# A nanobody against the phenylalanine--tRNA ligase beta subunit

The target is the phenylalanine--tRNA ligase beta subunit from the Parcubacteria group, possibly a single domain of it.

Target sequence: MWNLLKIFHKKNDHLAGNRFPLVVVGQIIEIKKHPEADKLTIVKVDIGDKQLDIVCGANNIEVGQFVPVALEGAHLPSGVVISSKEIRGQISKGMLCSAQELGLGEDHEGIMILDKSIVKQPGQSLDSYLNNK

Starting nanobody, numbered sequentially along the chain: QVQLVESGGGSVQAGGSLRLSCAASGYTDNNYVVAWFRQAPGKGDERVAVIIVSGGLTNYADSVKGRFTISQDNAKNTVYLQMNSLKPEDTALYYCASDDILIHGPDYANWGQGTQVTVSS

Structure prediction before any mutation:
Amino acid sequence: MWNLLKIFHKKNDHLAGNRFPLVVVGQIIEIKKHPEADKLTIVKVDIGDKQLDIVCGANNIEVGQFVPVALEGAHLPSGVVISSKEIRGQISKGMLCSAQELGLGEDHEGIMILDKSIVKQPGQSLDSYLNNK
Amino acid sequence: QVQLVESGGGSVQAGGSLRLSCAASGYTDNNYVVAWFRQAPGKGDERVAVIIVSGGLTNYADSVKGRFTISQDNAKNTVYLQMNSLKPEDTALYYCASDDILIHGPDYANWGQGTQVTVSS
């Protein structure tokens, strides 16, 4: 009972008061060509505890940048619900988000690039990042 | 297999309106994006409107804002482009493209054949 209450509290803290539940800050650590789609990349993103491979078609990203990463199960303001899925033969474990999908701007074509000077660490919630303005 | 078929093109005088349709077959859910592109004679492709089908979120090129409206009928898997206040500069081959919702760039996996729009003075 006692340990379950503590675990339950941790789970609720990740969801409570969250404008962007299941959206975290990720750092791009590798970009490589998609083996079967010339205009797609497989982006390896560090989210603190682990690294995810995410298929992406945006042209505005580079290694070292911090980006919003929607994890599996995220419900975005755009109406998008994120799942792990196969994209042209490669498993994508989430989505790198544009400002439009987050309701933070009108750019859909490019991925939102976060300000490196205010990111605290990979894996922090996007809400935490936005509150540190 | 995804296929896109455009219709609704034609000739109209300046100031008139047309409505284009993009019928998409082969999708089993609404997790895709549709864009309308146009190619005017001697010019490159311009993406004029985008819709995220799952939530209906839209975006427009500055050249068509306030005049064009992209919309959807998910029961028919069809995306529309309502074009109002047409100008001779809107004369182009109009075509739709679609891809997975994870795709943000200008390169789409599926393309239609296009429908001609001609706007006379």

The structures are computer models, and every effect on binding is predicted from them rather than measured.

## CDR3 and CDR2 around target residues 78 to 80

The first mutant carries p.Ile101Lys in CDR3, and computed binding goes down. The isoleucine rests against the target's Val80, whereas with lysine the nanobody cannot be placed reliably. A charge is probably unwelcome on this hydrophobic spot. The starting sequence remains the working design.

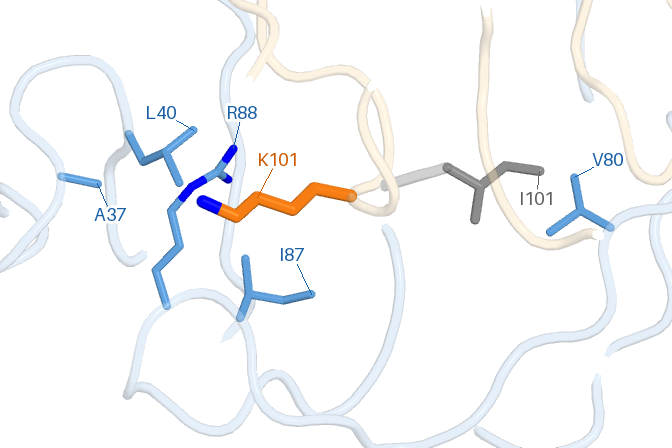
The p.Ile101Lys mutant is laid onto the earlier pose, with the old side chain gray, the new one orange, and target residues including Leu40, Val80 and Ile87 blue. Throughout, dashed lines are the polar contacts of just the one model drawn; some don't hold up in repeat predictions, and the text doesn't count them.

Combining p.Val50Leu and p.Gly55Tyr in CDR2 with p.Asp99Gly in CDR3 is predicted to be harmful. Binder Val50 only grazes target His108, and binder Gly55 skims target Ser78 and Gly79, but the aspartate forms a salt bridge with target Arg88. Losing that bridge could explain why no convincing complex emerges, though either bulkier side chain might contribute.

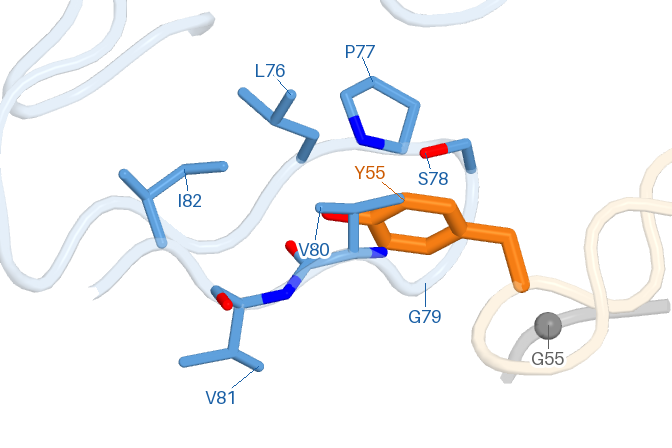
Superposed on the earlier pose, p.Gly55Tyr appears with target residues Leu76 to Ile82.

With p.Leu57Ile in CDR2 and p.His104Asn and p.Ala109Ile in CDR3, the modelled interaction gets weaker. Binder Leu57 lies against target Ser78 and Gln100, while binder Ala109 hardly reaches target Arg88. Binder His104 nestles among the target's Met95, Glu101, Glu109 and Ile111 and hydrogen-bonds to that Glu101. Its loss is the natural suspect, but the mutant has no dependable pose to inspect.

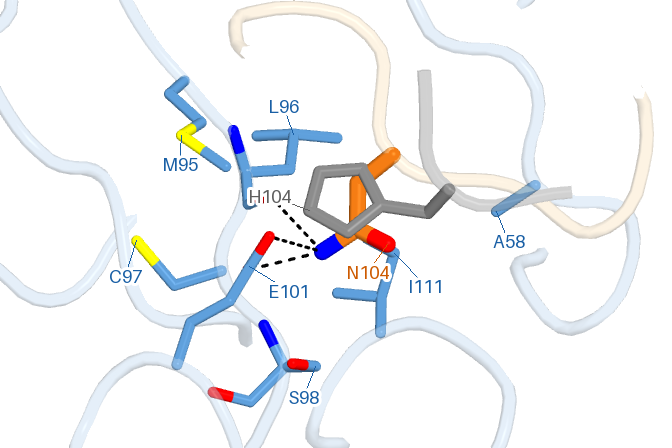
The p.His104Asn site is shown with target Met95, Glu101 and Ile111.

On its own, p.Gly55Ser is expected to reduce affinity. The glycine only brushes target Ser78 and Gly79, yet serine leaves the docking uncertain. Those contacts explain little; perhaps CDR2 needs a backbone shape that glycine adopts easily.

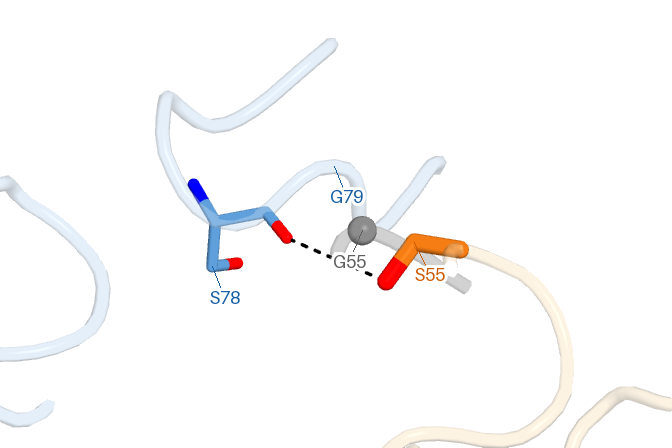
Target Ser78 and Gly79 are drawn beside p.Gly55Ser.

Next door, p.Ser54Leu lowers computed binding. The serine sits at the fringe of target Gly79 and Val80, and leucine yields no well-defined complex. There may be too little room here for a large branched side chain.

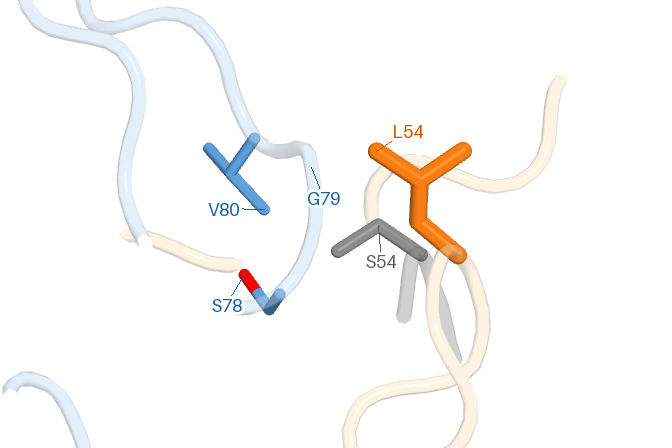
This view shows p.Ser54Leu with target Ser78, Gly79 and Val80.

## The centre of CDR3 and its flanks

Together, p.Asn31Asp in CDR1 and p.Leu102Phe and p.Ala109Lys in CDR3 leave computed binding about level. The aspartate turns a glancing contact with target Lys85 into a salt bridge. Phenylalanine keeps leucine's contacts with target Lys85, Ile87 and Met95 and adds Ile82, while the new lysine leans on target Arg88. Binder Asn59 and His104 also pick up target Gln100 and Ala58, respectively. Placing two positive side chains together might offset these gains, and the mutations are not kept.

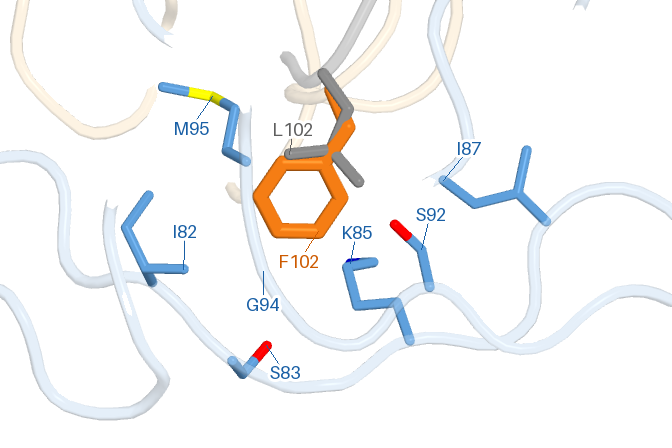
The p.Leu102Phe mutation is seen among target Ile82, Lys85, Ile87 and Met95.

Taken alone, p.Ala109Ile is predicted to be harmless but of no benefit. Isoleucine lies against target Arg88, which alanine scarcely reaches, so extra packing here seems to count for little. Alanine stays, and suspicion for the earlier triple mutant containing this mutation shifts toward binder positions 57 and 104.

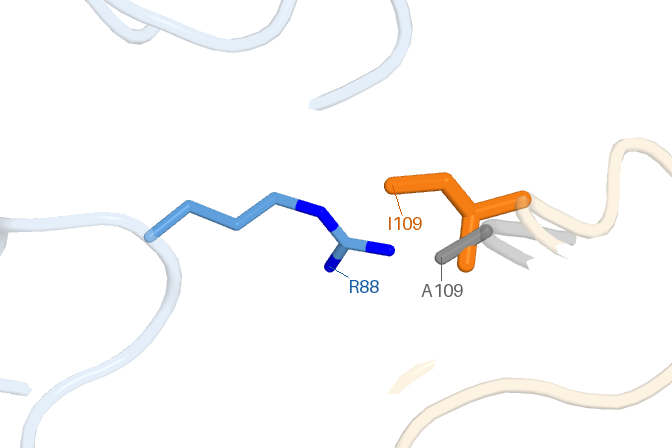
Target Arg88 is shown with p.Ala109Ile.

Trimming CDR2 with p.Val50Ala leaves the modelled interaction essentially unchanged. Valine's faint contact with target His108 disappears, while binder Asn59 comes to rest on that histidine, possibly compensating. The working design keeps valine.

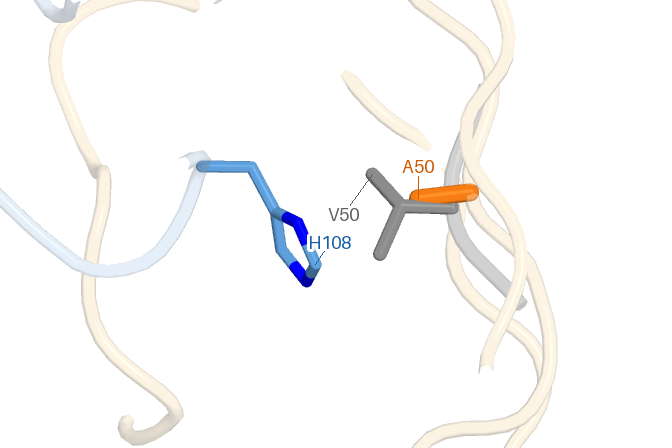
The p.Val50Ala site appears with target His108.

The single mutation p.His104Leu is predicted to be harmful. Leucine could offer a hydrophobic surface to target Met95 and Ile111, but it cannot reproduce histidine's hydrogen bond to target Glu101, and no reliable binding mode is found. This site seems to ask for polarity and shape as well as bulk.

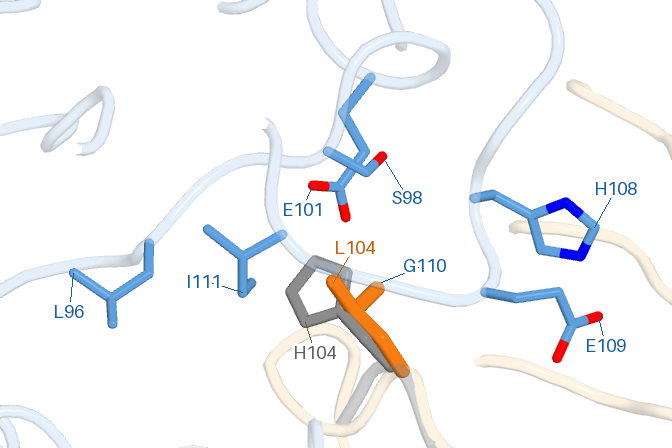
Around p.His104Leu are drawn target Leu96, Glu101, Glu109 and Ile111.

With p.Leu102Trp, the modelled interaction gets stronger. Tryptophan retains the contacts with target Lys85, Ile87 and Met95, extends to Val80 and Ile82, and hydrogen-bonds to the backbone of target Gly94. The indole probably suits this patch because it pairs a broad hydrophobic face with an NH donor. Binder Ser54, Ile103 and His104 also gain hydrogen bonds to the target backbone at Ser78, Gly57 and Leu96, respectively. This mutant becomes the working design.

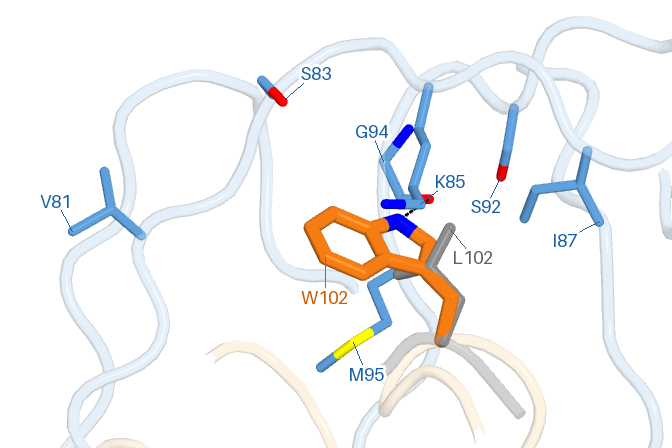
The p.Leu102Trp mutation is shown with target Lys85, Ile87, Gly94 and Met95.

## Binder positions 52 and 101, near target Glu101

In this background, p.Ile52Glu in CDR2 is expected to reduce affinity. The isoleucine here contacts target Ser78, Gln100 and Glu101, and replacing it leaves the pose unresolved. Giving up that packing while bringing two carboxylates together is a plausible cause, and the isoleucine is retained.

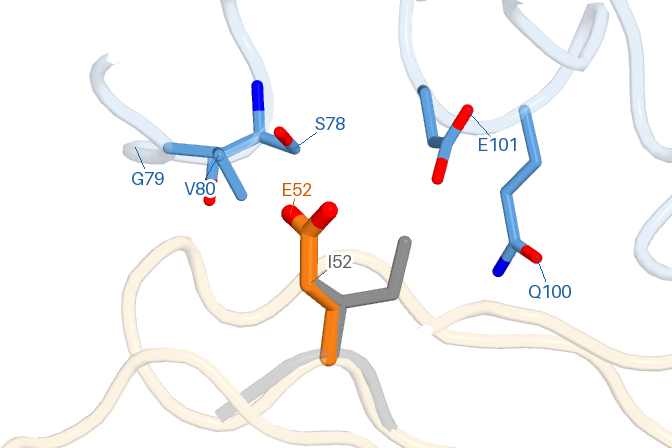
Laid onto the earlier pose, p.Ile52Glu is seen with target Ser78, Gln100 and Glu101.

After p.Ile101Val, computed binding goes up. Isoleucine touches both Val80 and Glu101 of the target, whereas valine keeps only Val80. Shedding a carbon may ease crowding near the acid while preserving the hydrophobic contact. Valine joins the tryptophan in the working design.

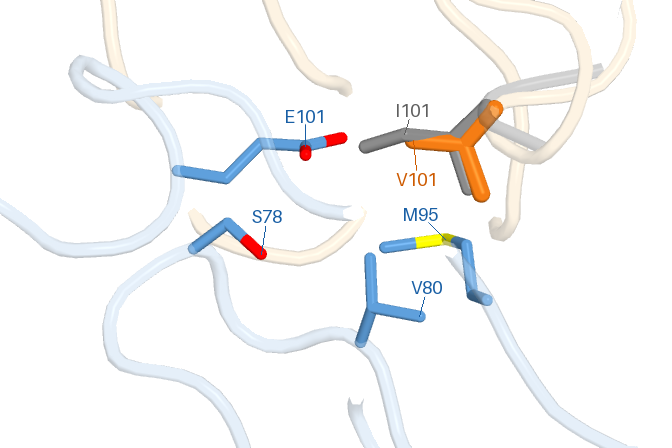
Target Ser78, Val80, Met95 and Glu101 accompany p.Ile101Val.

Made now alongside binder Val101, p.Ile52Glu is predicted to be helpful and is carried forward. The isoleucine it replaces contacts only target Ser78. Glutamate lies against target Glu101 and His108 and hydrogen-bonds to the histidine, despite the like charge nearby. Binder Asn31 gains a hydrogen bond to the backbone of target Val81, and binder Leu57 reaches target Glu101. In exchange, binder Lys65, Trp102 and His104 lose their respective links to target Glu106, Val80 and Leu96. Only binder position 101 distinguishes the two glutamate mutants, so the smaller valine may let this side chain settle differently.

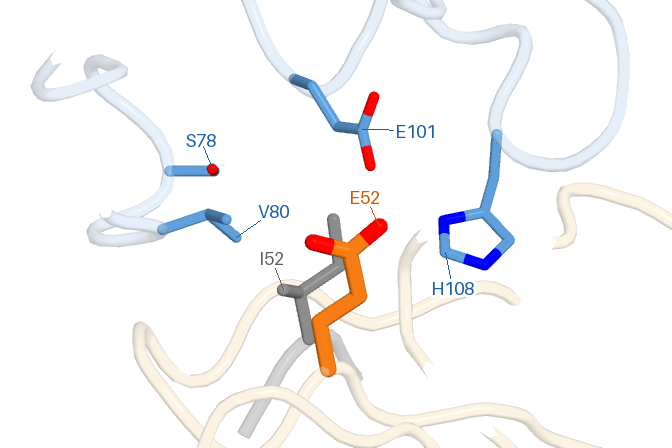
Here p.Ile52Glu is drawn with target Ser78, Val80, Glu101 and His108.

## CDR3 and the basic edge at target Lys85 and Arg88

The mutant with p.Leu57Tyr, p.Asp99Asn and p.His104Trp shows a steep fall in computed binding. Tyrosine replaces a leucine resting on target Ser78, Gln100 and Glu101, and asparagine removes the charge paired with target Arg88. Tryptophan puts a much larger ring where histidine hydrogen-bonds to target Glu101. No trustworthy complex results, and the blame cannot be divided among the three.

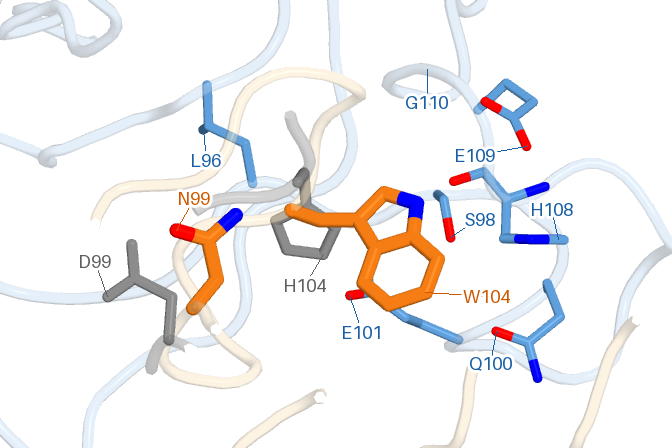
The p.His104Trp and p.Asp99Asn mutations are shown with target residues including Glu101, His108 and Glu109.

Reversing a charge with p.Asp99Arg makes the modelled interaction weaker. The salt bridge to target Arg88 is gone, and the new arginine merely grazes target His108. Binder Trp102, His104 and Gly105 gain hydrogen bonds to the target backbone, but binder Glu52 and Ser54 lose packing. Every mutant lacking this aspartate fares worse, which suggests that the charge pair matters.

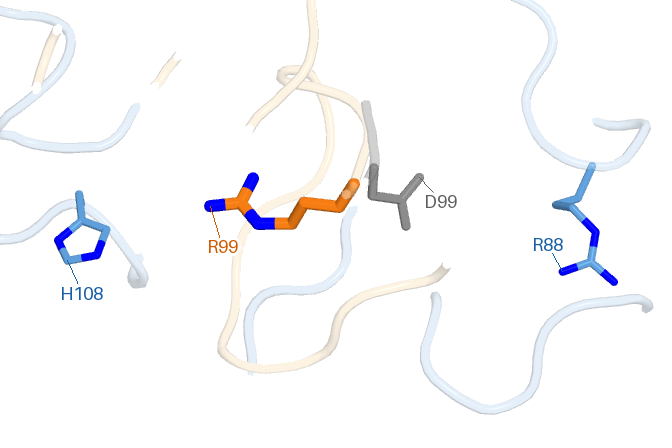
Target Arg88 and His108 are drawn with p.Asp99Arg.

One residue along, p.Asp100Ser is expected to leave affinity much the same and is not adopted. The aspartate forms a salt bridge with target Lys85, whereas serine only skims that lysine and target Ile87. Binder His104 regains its hydrogen bond to target Leu96, while binder Asn31 and Ser54 let go of target Val81 and Val80. This acid looks more dispensable than its neighbour.

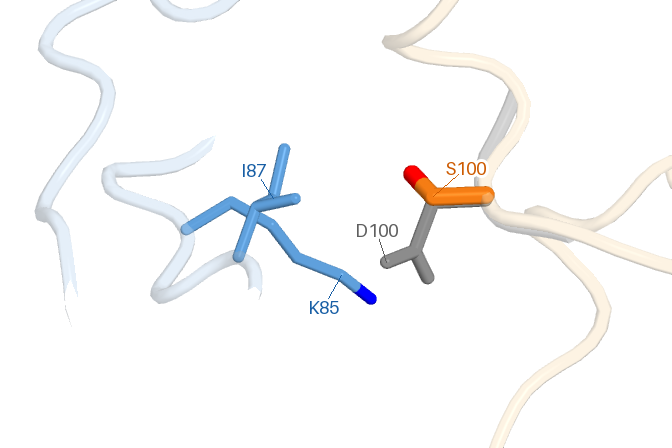
The p.Asp100Ser site is shown with target Lys85 and Ile87.

Changing three consecutive residues through p.Trp102Ala, p.Ile103Ser and p.His104Arg is predicted to be very harmful. Of tryptophan's partners, alanine keeps only target Met95, though it makes a backbone hydrogen bond to target Gly57. Serine gives up isoleucine's packing against target Leu40 and Ile87 and its backbone bonds to target Gly57 and Ala58. Arginine does form a salt bridge with target Glu101, but the lost hydrophobic surface probably outweighs it.

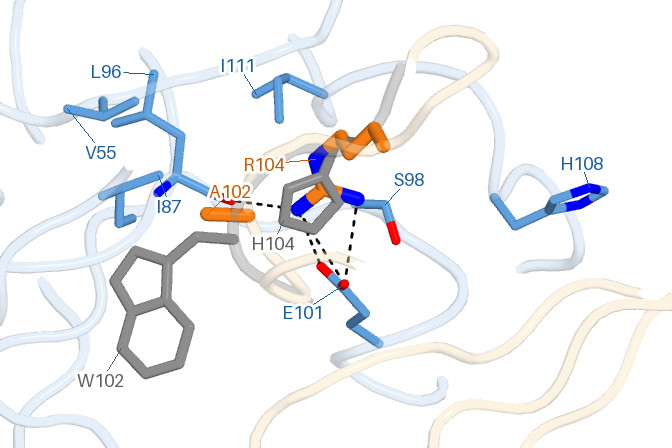
The p.His104Arg and p.Trp102Ala mutations appear with target Ile87, Leu96, Glu101 and Ile111.

When p.Asn31Asp, p.Val53Ile and p.Asp100Ser are combined, computed binding goes up, and all three enter the working design. Binder residue 31 trades its hydrogen bond to target Val81 for a salt bridge with target Lys85, just as binder residue 100 releases that lysine. In CDR2, residue 53 makes no lasting target contact before or after. Binder Asn59 and His104 gain hydrogen bonds to target Gln100 and Ala58. Meanwhile, binder Ser54 loses target Val80, binder Gly55 loses a backbone bond to target Ser78, and binder Asp107 loses its salt bridge to target Lys39. Approaching Lys85 of the target from CDR1 may be favourable, but no single mutation can be credited.

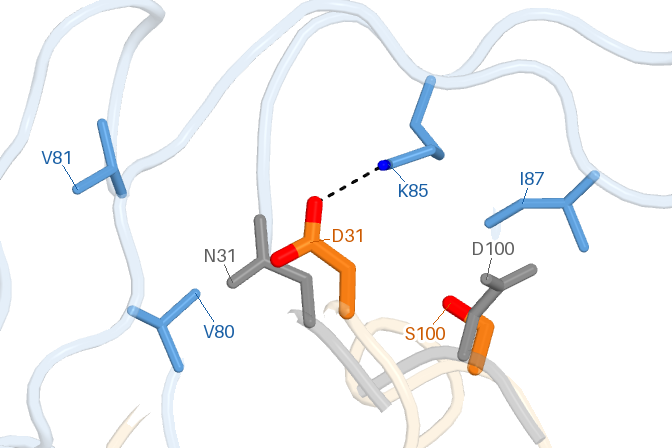
Target Val80, Val81, Lys85 and Ile87 are shown with p.Asn31Asp and p.Asp100Ser.

## The whole interface

The best design carries p.Asn31Asp, p.Ile52Glu, p.Val53Ile, p.Asp100Ser, p.Ile101Val and p.Leu102Trp. Its interface is confidently modelled, and its predicted binding is far stronger than that of the starting nanobody.

Final sequence: QVQLVESGGGSVQAGGSLRLSCAASGYTDNDYVVAWFRQAPGKGDERVAVIEISGGLTNYADSVKGRFTISQDNAKNTVYLQMNSLKPEDTALYYCASDSVWIHGPDYANWGQGTQVTVSS

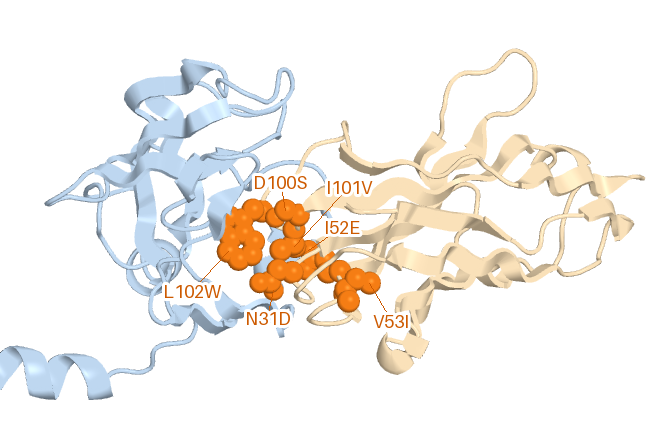
The final complex is shown with the target pale blue, the binder pale orange, and side chains that differ from the start as orange spheres.

The predictions favour a binder centred on CDR3 residues 101 to 104. They prefer a compact hydrophobic side chain at 101 against target Val80, and tryptophan at 102 to cover target Ile82, Ile87 and Met95 while bonding to the Gly94 backbone. Binder Ile103, never changed alone, adds packing and backbone pairing. Histidine at 104 supplies a hydrogen bond to target Glu101, and every mutant replacing it fares worse.

Around this core, the models favour an acid at binder position 99 for target Arg88, while target Lys85 can be served by Asp29 and Asp31 of CDR1. Framework Arg47 pairs with target Glu109, and binder residues 57 to 59 hold target Gln100. Glutamate at binder position 52 engages target His108, but is favoured only once binder residue 101 is valine. Within the binder, the predictions argue against lysine at 101, arginine at 99, leucine at 54, replacing Gly55, and stripping the large hydrophobic side chains from the centre of CDR3.